The target was neuroglobin, an oxygen-binding heme protein of the nervous system. Its site was a mostly helical surface, with hydrophobic side chains bordered by charged and polar ones.

Target sequence: MELPEPELIRQSWREVSRSPLEHGTVLFARLFDLEPDLLPLFQYNCRQFSSPEDCLSSPEFLDHIRKVMLVIDAAVTNVEDLSSLEEYLAGLGRKHRAVGVKLSSFSTVGESLLYMLEKCLGPAFTPATRAAWSQLYGAVVQAMSRGWGGE

Starting design, an 85-residue minibinder: DRRERRFRREYERALRLLREAARNGPSSESVERALFAFKILFAMARGNSRARRLLEKIERQVEREFGNSDFGREFRRFMRDDDWV

Predicted starting complex, target first:
């Protein structure tokens, strides 16, 4: 139907972005709960994590969370026109494909994002705000999907 | 054209963020935003040698002017990071 409502996105993200690491941790805890097979893809210094709790407490993964939250922040900043991010997101998609992330896993990431937003915002996470975030996330995934074009 | 206008717009935004990070000191949020803006520009410049030469000039300027600062150290780390999400 319509493009995402920019002000709903900006207002809701303002709350989340006050504590990006805390909220990013909620996102990834949910992600690993929904799709445990993603945990082995995160290895640092040839070390694999034994549990999601071990992963979510590691300094290396906390750096990854910060970077993911910066990517989401960039999508919010460009909510009215994502064209500036297209090449970056396509490259990000290729990198995820190369390490074994399936394109279908981005549905799980999307559900985990919406879960985190609901937990952070409570009653302020209205159906309209949820719809706006679903539209923004769909556009981000569409841009990333160019990384899977060959397979 | 539209692609060149988009690149110019993002280039000016990235320069503004760079100047703000340099003026404001070593705030990690300010530095991270500036570095990420250059990551976006680097992706946009893929396959365009003129745009890449411009970005390489800025990289050298950052090293000359800020090489011993917190910003310069973060910029060097960022330019080495192949897997920045």

All structures and binding effects here were computed, not measured.

In the starting design, which served as the first lead, helix 2 laid F36 against target L70, V71, A74 and Y88, I40 against target L85, and A43 against target E87 and Y88. Binder R33 formed a salt bridge with target D73. Helix 1 touched target S83 and S84, while the binder's C-terminal D81, W84 and V85 gathered around target K67.

Round 1 made the binder mutations F36->Y and A43->S, which were predicted to destabilize the complex severely. The variant had no reliable placement on the target, so its contacts could not be read. Both mutations added a hydroxyl to the packing face of helix 2, and burying such groups without hydrogen-bond partners may have been costly.

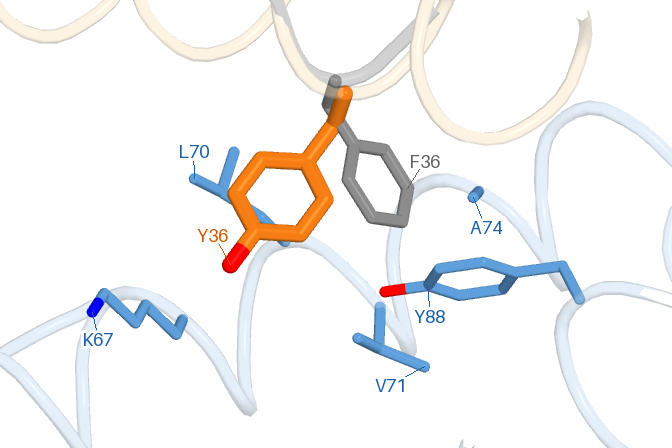
Binder F36->Y near target L70, V71, A74 and Y88, with the old side chain gray, the new one orange and target residues blue. In every panel, a dashed line is a polar contact in that particular model; only those that persist from model to model count as bonds in the text.

Round 2 combined E10->R, F36->Y, R46->Y and D81->E. One would expect this variant to bind far more weakly than the current lead. Originally, binder E10 touched target S84, binder R46 lay near the like-charged target R94, and binder D81 paired with target K67. Again no dependable binding mode emerged. The recurring tyrosine at position 36 was a suspect, though it was not tested alone.

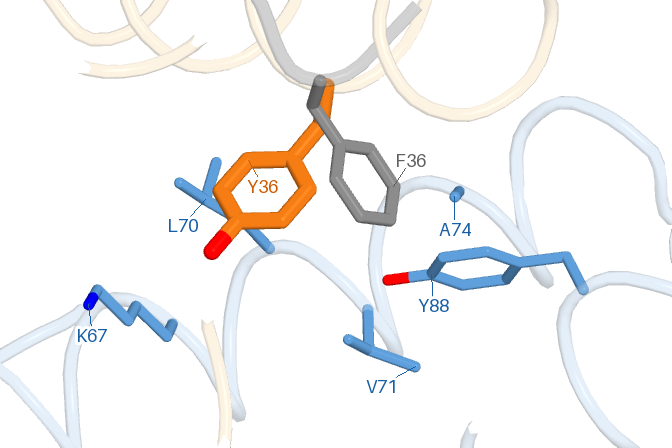
Binder F36->Y beside target K67, L70, V71, A74 and Y88.

In round 3, under E10->Y and A43->K, predicted affinity fell steeply. Binder E10 had rested on target S84, and binder A43 on target E87 and Y88. The larger replacements may have crowded these spots, but the modelled complex was too uncertain to tell. The starting design remained the lead.

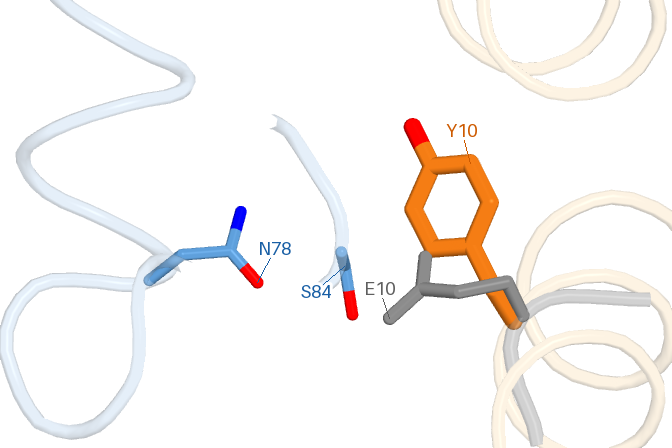
Binder E10->Y near target N78 and S84, with the variant laid onto the earlier design's pose.

Round 4 tried E10->Q and E29->W, and the bottom line was improved predicted binding. On helix 2, E29 had made no lasting contact, whereas W29 lay against target P20, M69, L70 and D73. On helix 1, Q10 stayed against target S84 and added a hydrogen bond to target N78, while binder R9 gained a salt bridge to target D81. A broad ring covering a largely nonpolar patch plausibly helped, as might the new polar contacts. Both mutations were carried forward.

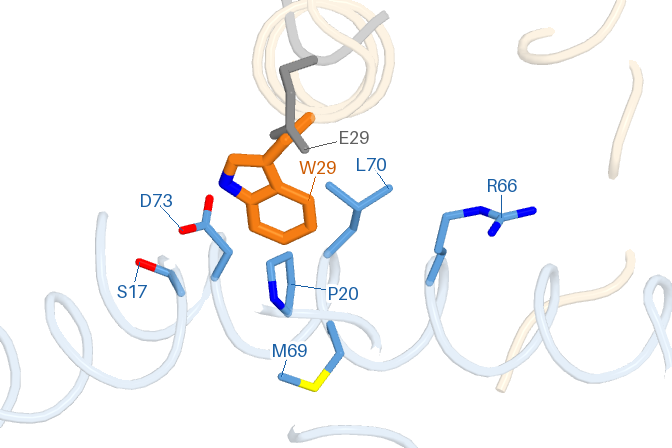
Binder E29->W with target P20, R66, M69, L70 and D73.

Round 5 introduced F36->M and A43->L, which left the computed stability of the complex about unchanged. Binder M36 kept target L70, V71 and Y88 but not A74, binder L43 touched only target Y88, and binder Q10 lost its contacts. This face of helix 2 appeared to tolerate other nonpolar shapes, but neither mutation was kept.

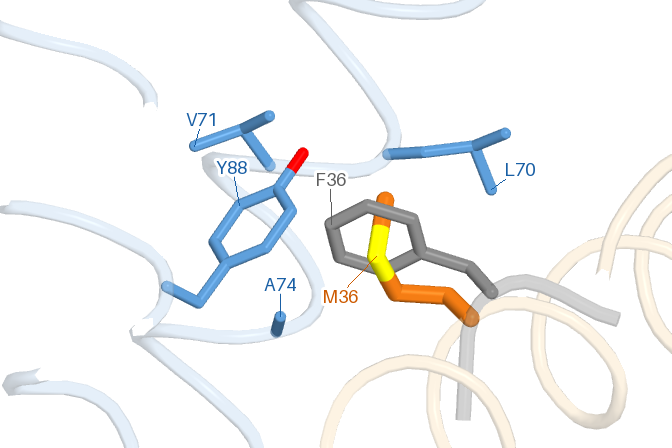
Binder F36->M among target L70, V71, A74 and Y88.

Round 6 brought S28->R, F36->L and A45->S to helix 2, and the variant was expected to bind more tightly than the current lead. Where S28 had lacked a steady partner, R28 formed a salt bridge with target D63 and lay against target R66 despite their like charges. Binder L36 still covered target L70, V71 and Y88, and position 45 stayed off the interface. The new ion pair was a plausible, unisolated source of the gain. All three mutations were retained.

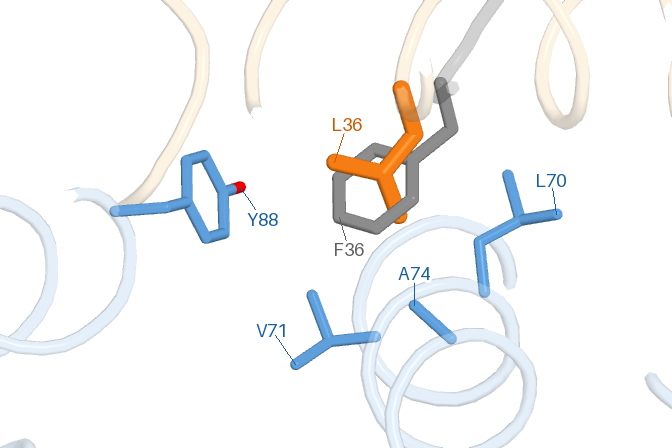
Binder F36->L with target L70, V71, A74 and Y88.

In round 7, under E32->F, R33->K, Q61->E and D83->R, modelled affinity moved upward. Binder E32 had touched target L70, while F32 lay on target D63, R66 and K67, perhaps exploiting the carbon stems of those charged side chains. Binder K33 preserved the salt bridge to target D73 and also met L70. In the binder's tail, position 83 went from grazing target K67 to grazing K95 and V99, and position 61 on helix 3 remained unengaged. The set became the current lead, with individual contributions unresolved.

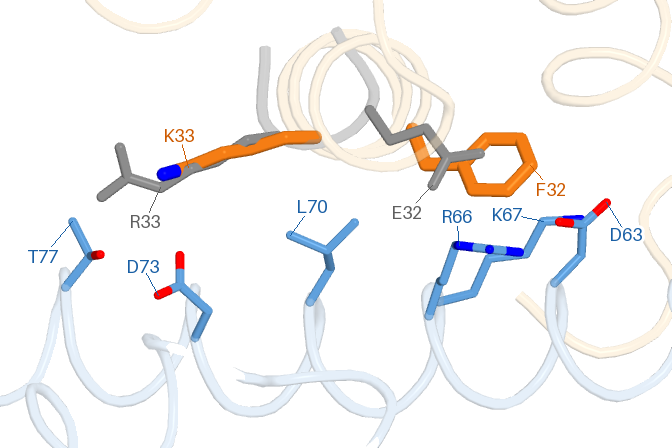
Binder E32->F and R33->K near target D63, R66, K67, L70 and D73.

Round 8 paired R13->Y with F78->E, and on balance predicted binding was about the same. On helix 4, E78 replaced packing against target K67 with a salt bridge to it. On helix 1, Y13 gave up the contact with target T77, and binder R9 and Q10 lost their links to target D81 and N78. Gains and losses may have cancelled, and the pair was set aside.

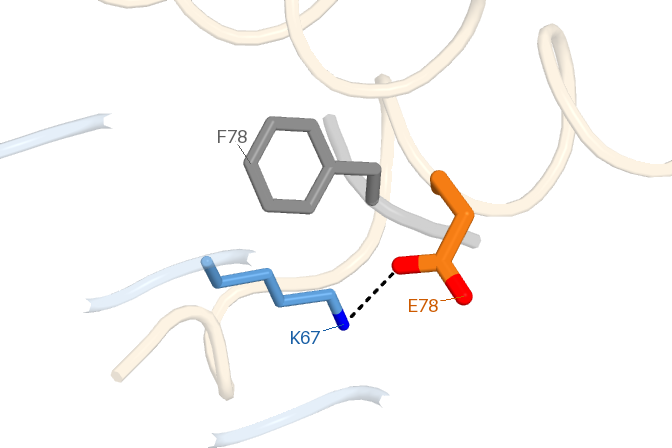
Binder F78->E next to target K67.

Round 9 combined R13->Y with A37->Y, leaving the modelled complex about as stable as before. Binder position 13 again lost target T77, while Y37 on helix 2 reached target A74, which the short alanine had not. Exchanging one contact for another brought no evident benefit, and the current lead stood.

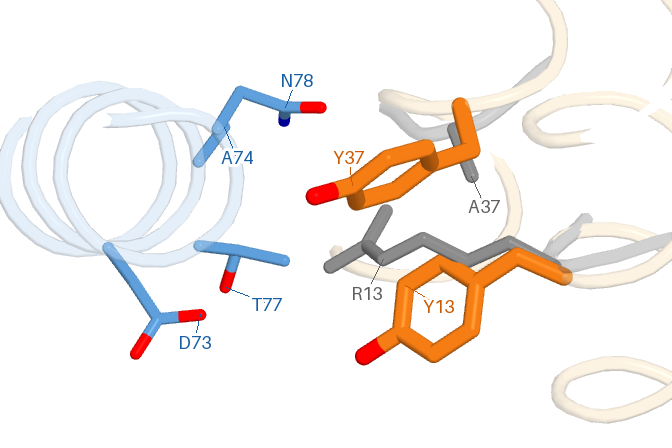
Binder A37->Y and R13->Y near target D73, A74, T77 and N78.

Round 10 tested A37->Y alone, and one would expect it to bind about as tightly as the current lead. The new ring met target A74, and binder Y37 and R13 both hydrogen-bonded to target N78, but binder F78 lost target K67. Hydrogen bonds that replace bonds to water often yield little, which may have applied here. The mutation was not adopted in this round.

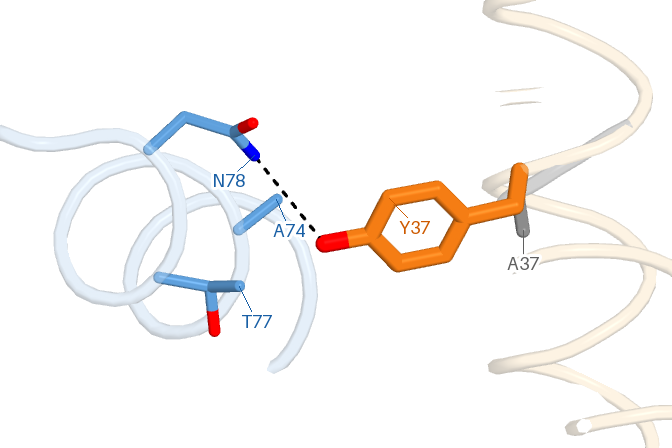
Binder A37->Y beside target A74, T77 and N78.

In round 11, under R19->A, computed affinity rose. This helix 1 position had no persistent contact with the target as either arginine or alanine, so the contacts did not explain the gain. The alanine was carried forward.

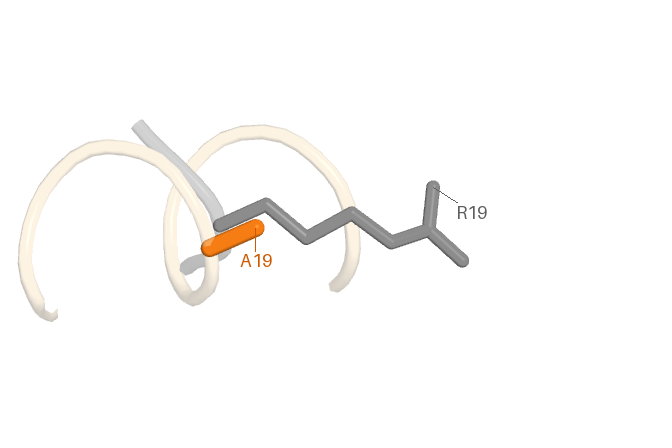
Binder R19->A, with no target residue close enough to be drawn.

Round 12 made F78->Y and V85->T, and the upshot was poorer predicted binding. Binder Y78 no longer rested on target K67. The terminal V85 had also touched that lysine and made a backbone hydrogen bond to target Y88, whereas T85 met target L92 instead. Binder D82 lost its salt bridge to target K67, and binder W84 left target L41 and F42. The added hydroxyls seemed to unsettle the tail as a whole, and both mutations were dropped.

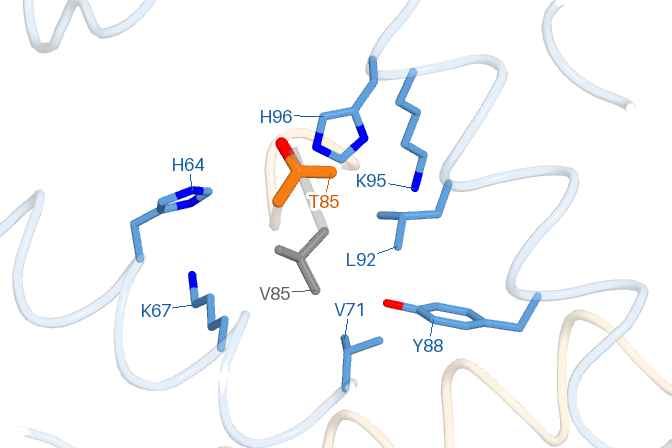
Binder V85->T among target H64, K67, Y88 and L92.

Round 13 tried W29->E and F78->E, which were predicted to destabilize the complex. Binder W29 had covered target P20, R66, M69 and L70, but E29 only brushed P20 and L70. Binder E78 paired with target K67, while binder D82 lost that pairing. Since F78->E had been tolerated in round 8, removing the tryptophan was the likelier cause, although the backgrounds differed. Neither mutation was kept.

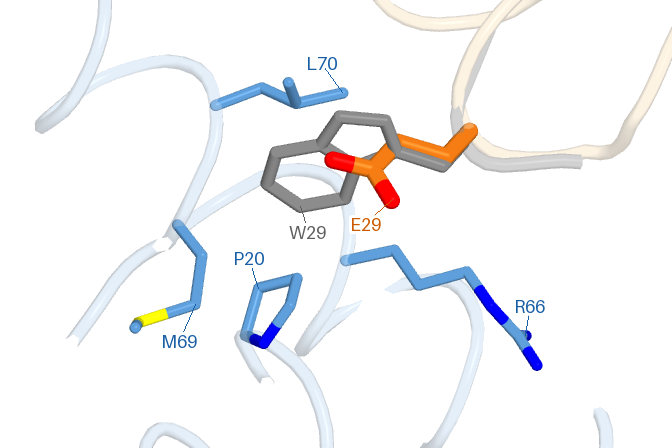
Binder W29->E with target P20, R66, M69 and L70.

Round 14 combined K33->H, L36->Y, M44->T and V85->F, giving a variant expected to bind far more weakly than the current lead. It could not be placed on the target with confidence. The mutations altered the partner of target D73, the hydrophobic center of helix 2 and the tail all at once, while binder M44 had been only marginally engaged. No single cause could be assigned, but tyrosine at position 36 again accompanied a large loss.

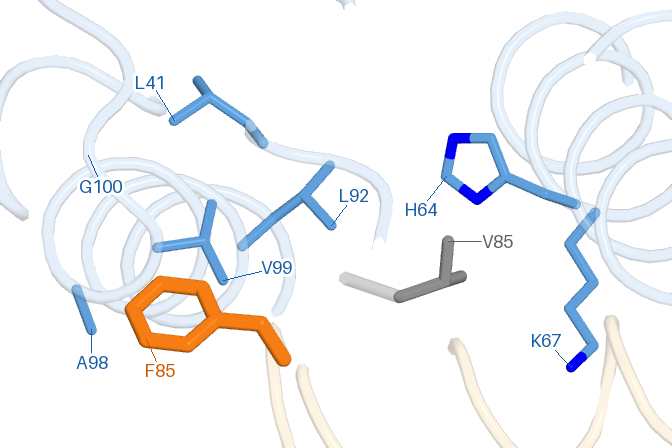
Binder V85->F near target L41, H64, K67 and L92, with the variant laid onto the earlier design's pose.

In round 15, under R2->L and A37->Y, predicted affinity moved upward. As in round 10, binder Y37 met target A74 and joined binder R13 in hydrogen-bonding to target N78. Binder R6 and Q10 also gained contacts with target S84, although position 2 of the same helix had no steady target contact before or after. Because A37->Y alone had been neutral, the gain may have depended on R2->L or on the A19 now present. Both mutations entered the current lead.

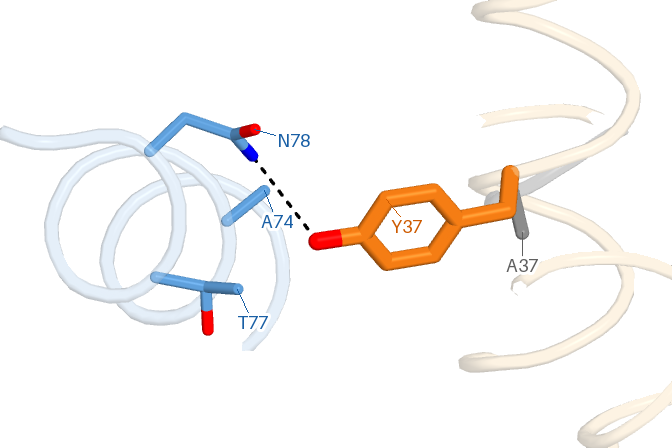
Binder A37->Y with target A74, T77 and N78.

Round 16 tested R13->Y alone, and the bottom line was poorer modelled binding. Binder R13 had hydrogen-bonded to target N78, whereas Y13 merely skimmed target T77. The same mutation had been tolerated in rounds 8 and 9, against a lead that lacked this bond, suggesting that the arginine mattered more once it engaged the asparagine. The current lead kept R13.

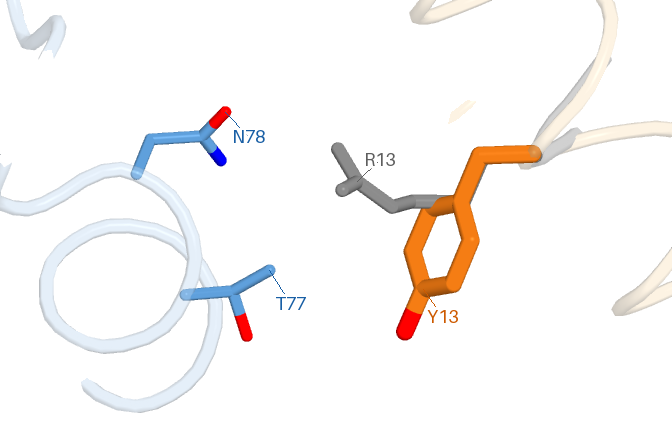
Binder R13->Y beside target T77 and N78.

Round 17 introduced F78->W and V85->Y, which destabilized the complex in the prediction. Binder W78 held the contact with target K67, but Y85 traded valine's contacts with target K67 and Y88 for glancing ones with Q43 and H64. As in round 12, binder D82 lost target K67 and binder W84 lost target L41. A compact, nonpolar last residue may have helped seat the tail, though position 78 changed in both rounds. The pair was discarded.

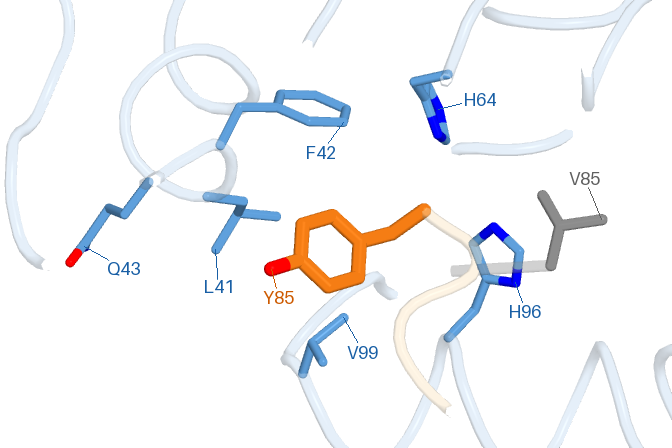
Binder V85->Y near target L41, F42, Q43 and H64, with the old binder laid onto the new pose.

Round 18 made F32->R, L36->W, R46->Q and W84->Y, and one would expect far weaker binding than with the current lead. Binder W84 had nestled among target L41, F42, H64, H96, V99 and V101, while Y84 only grazed target K67. Binder R32 left target D63, R66 and K67 for L70, possibly repelled by the basic pair, and binder R28 lost its salt bridge. Binder W36 kept leucine's partners, and Q46 removed the like-charge approach to target R94. The vacated pocket and disrupted charged patch were both plausible causes, and nothing was carried forward.

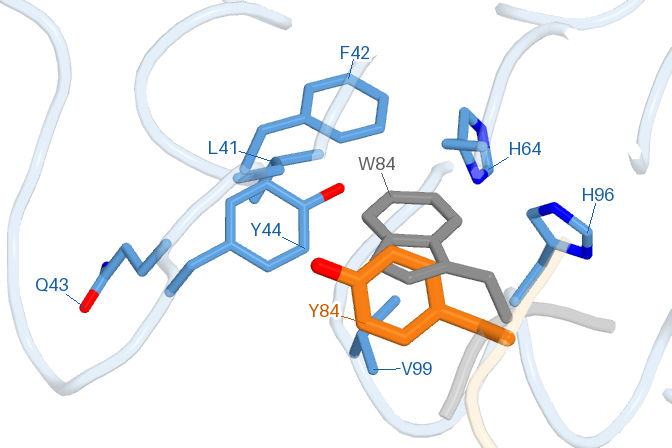
Binder W84->Y with target L41, F42, H64, H96 and V99.

The best design overall came from round 15 and was predicted to bind far better than the start, with a confidently modelled interface. It carried R2->L, E10->Q, R19->A, S28->R, E29->W, E32->F, R33->K, F36->L, A37->Y, A45->S, Q61->E and D83->R.

Final sequence: DLRERRFRRQYERALRLLAEAARNGPSRWSVFKALLYFKILFAMSRGNSRARRLLEKIEREVEREFGNSDFGREFRRFMRDDRWV

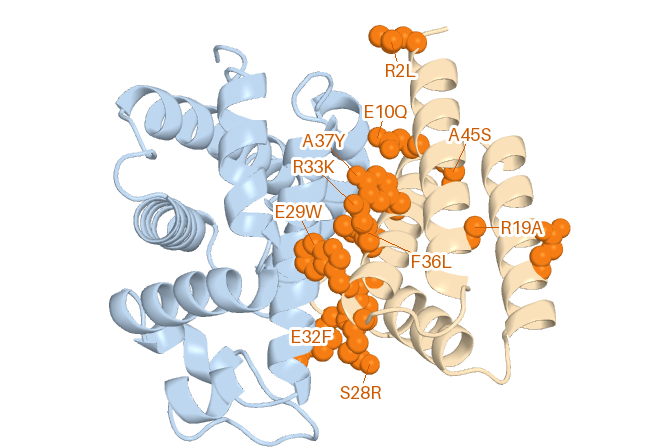
The whole final complex, with the target pale blue, the binder pale orange and side chains that differ from the start as orange spheres.

The predictions favored a nonpolar face on helix 2, with binder L36, I40 and A43 covering target L70, V71, L85 and Y88. Aromatic rings extended that face, binder W29 over target P20 and M69, and binder F32 along target R66 and K67. Around it, the favored design placed basic residues at binder positions 28, 33, and 6 and 9, opposite target D63, D73 and D81 respectively, and offered target N78 hydrogen bonds from binder Q10, R13 and Y37. In the tail, it seated W84 in the pocket by target L41 and F42, with an acidic D82 at target K67 and a compact V85.

The predictions disfavored replacing binder R13 once it had engaged target N78. They also went against variants with tyrosine or tryptophan at binder position 36, serine or lysine at 43, glutamate at 29, arginine at 32, or replacements for W84 or V85, although each of those warnings came from mutations made in combination.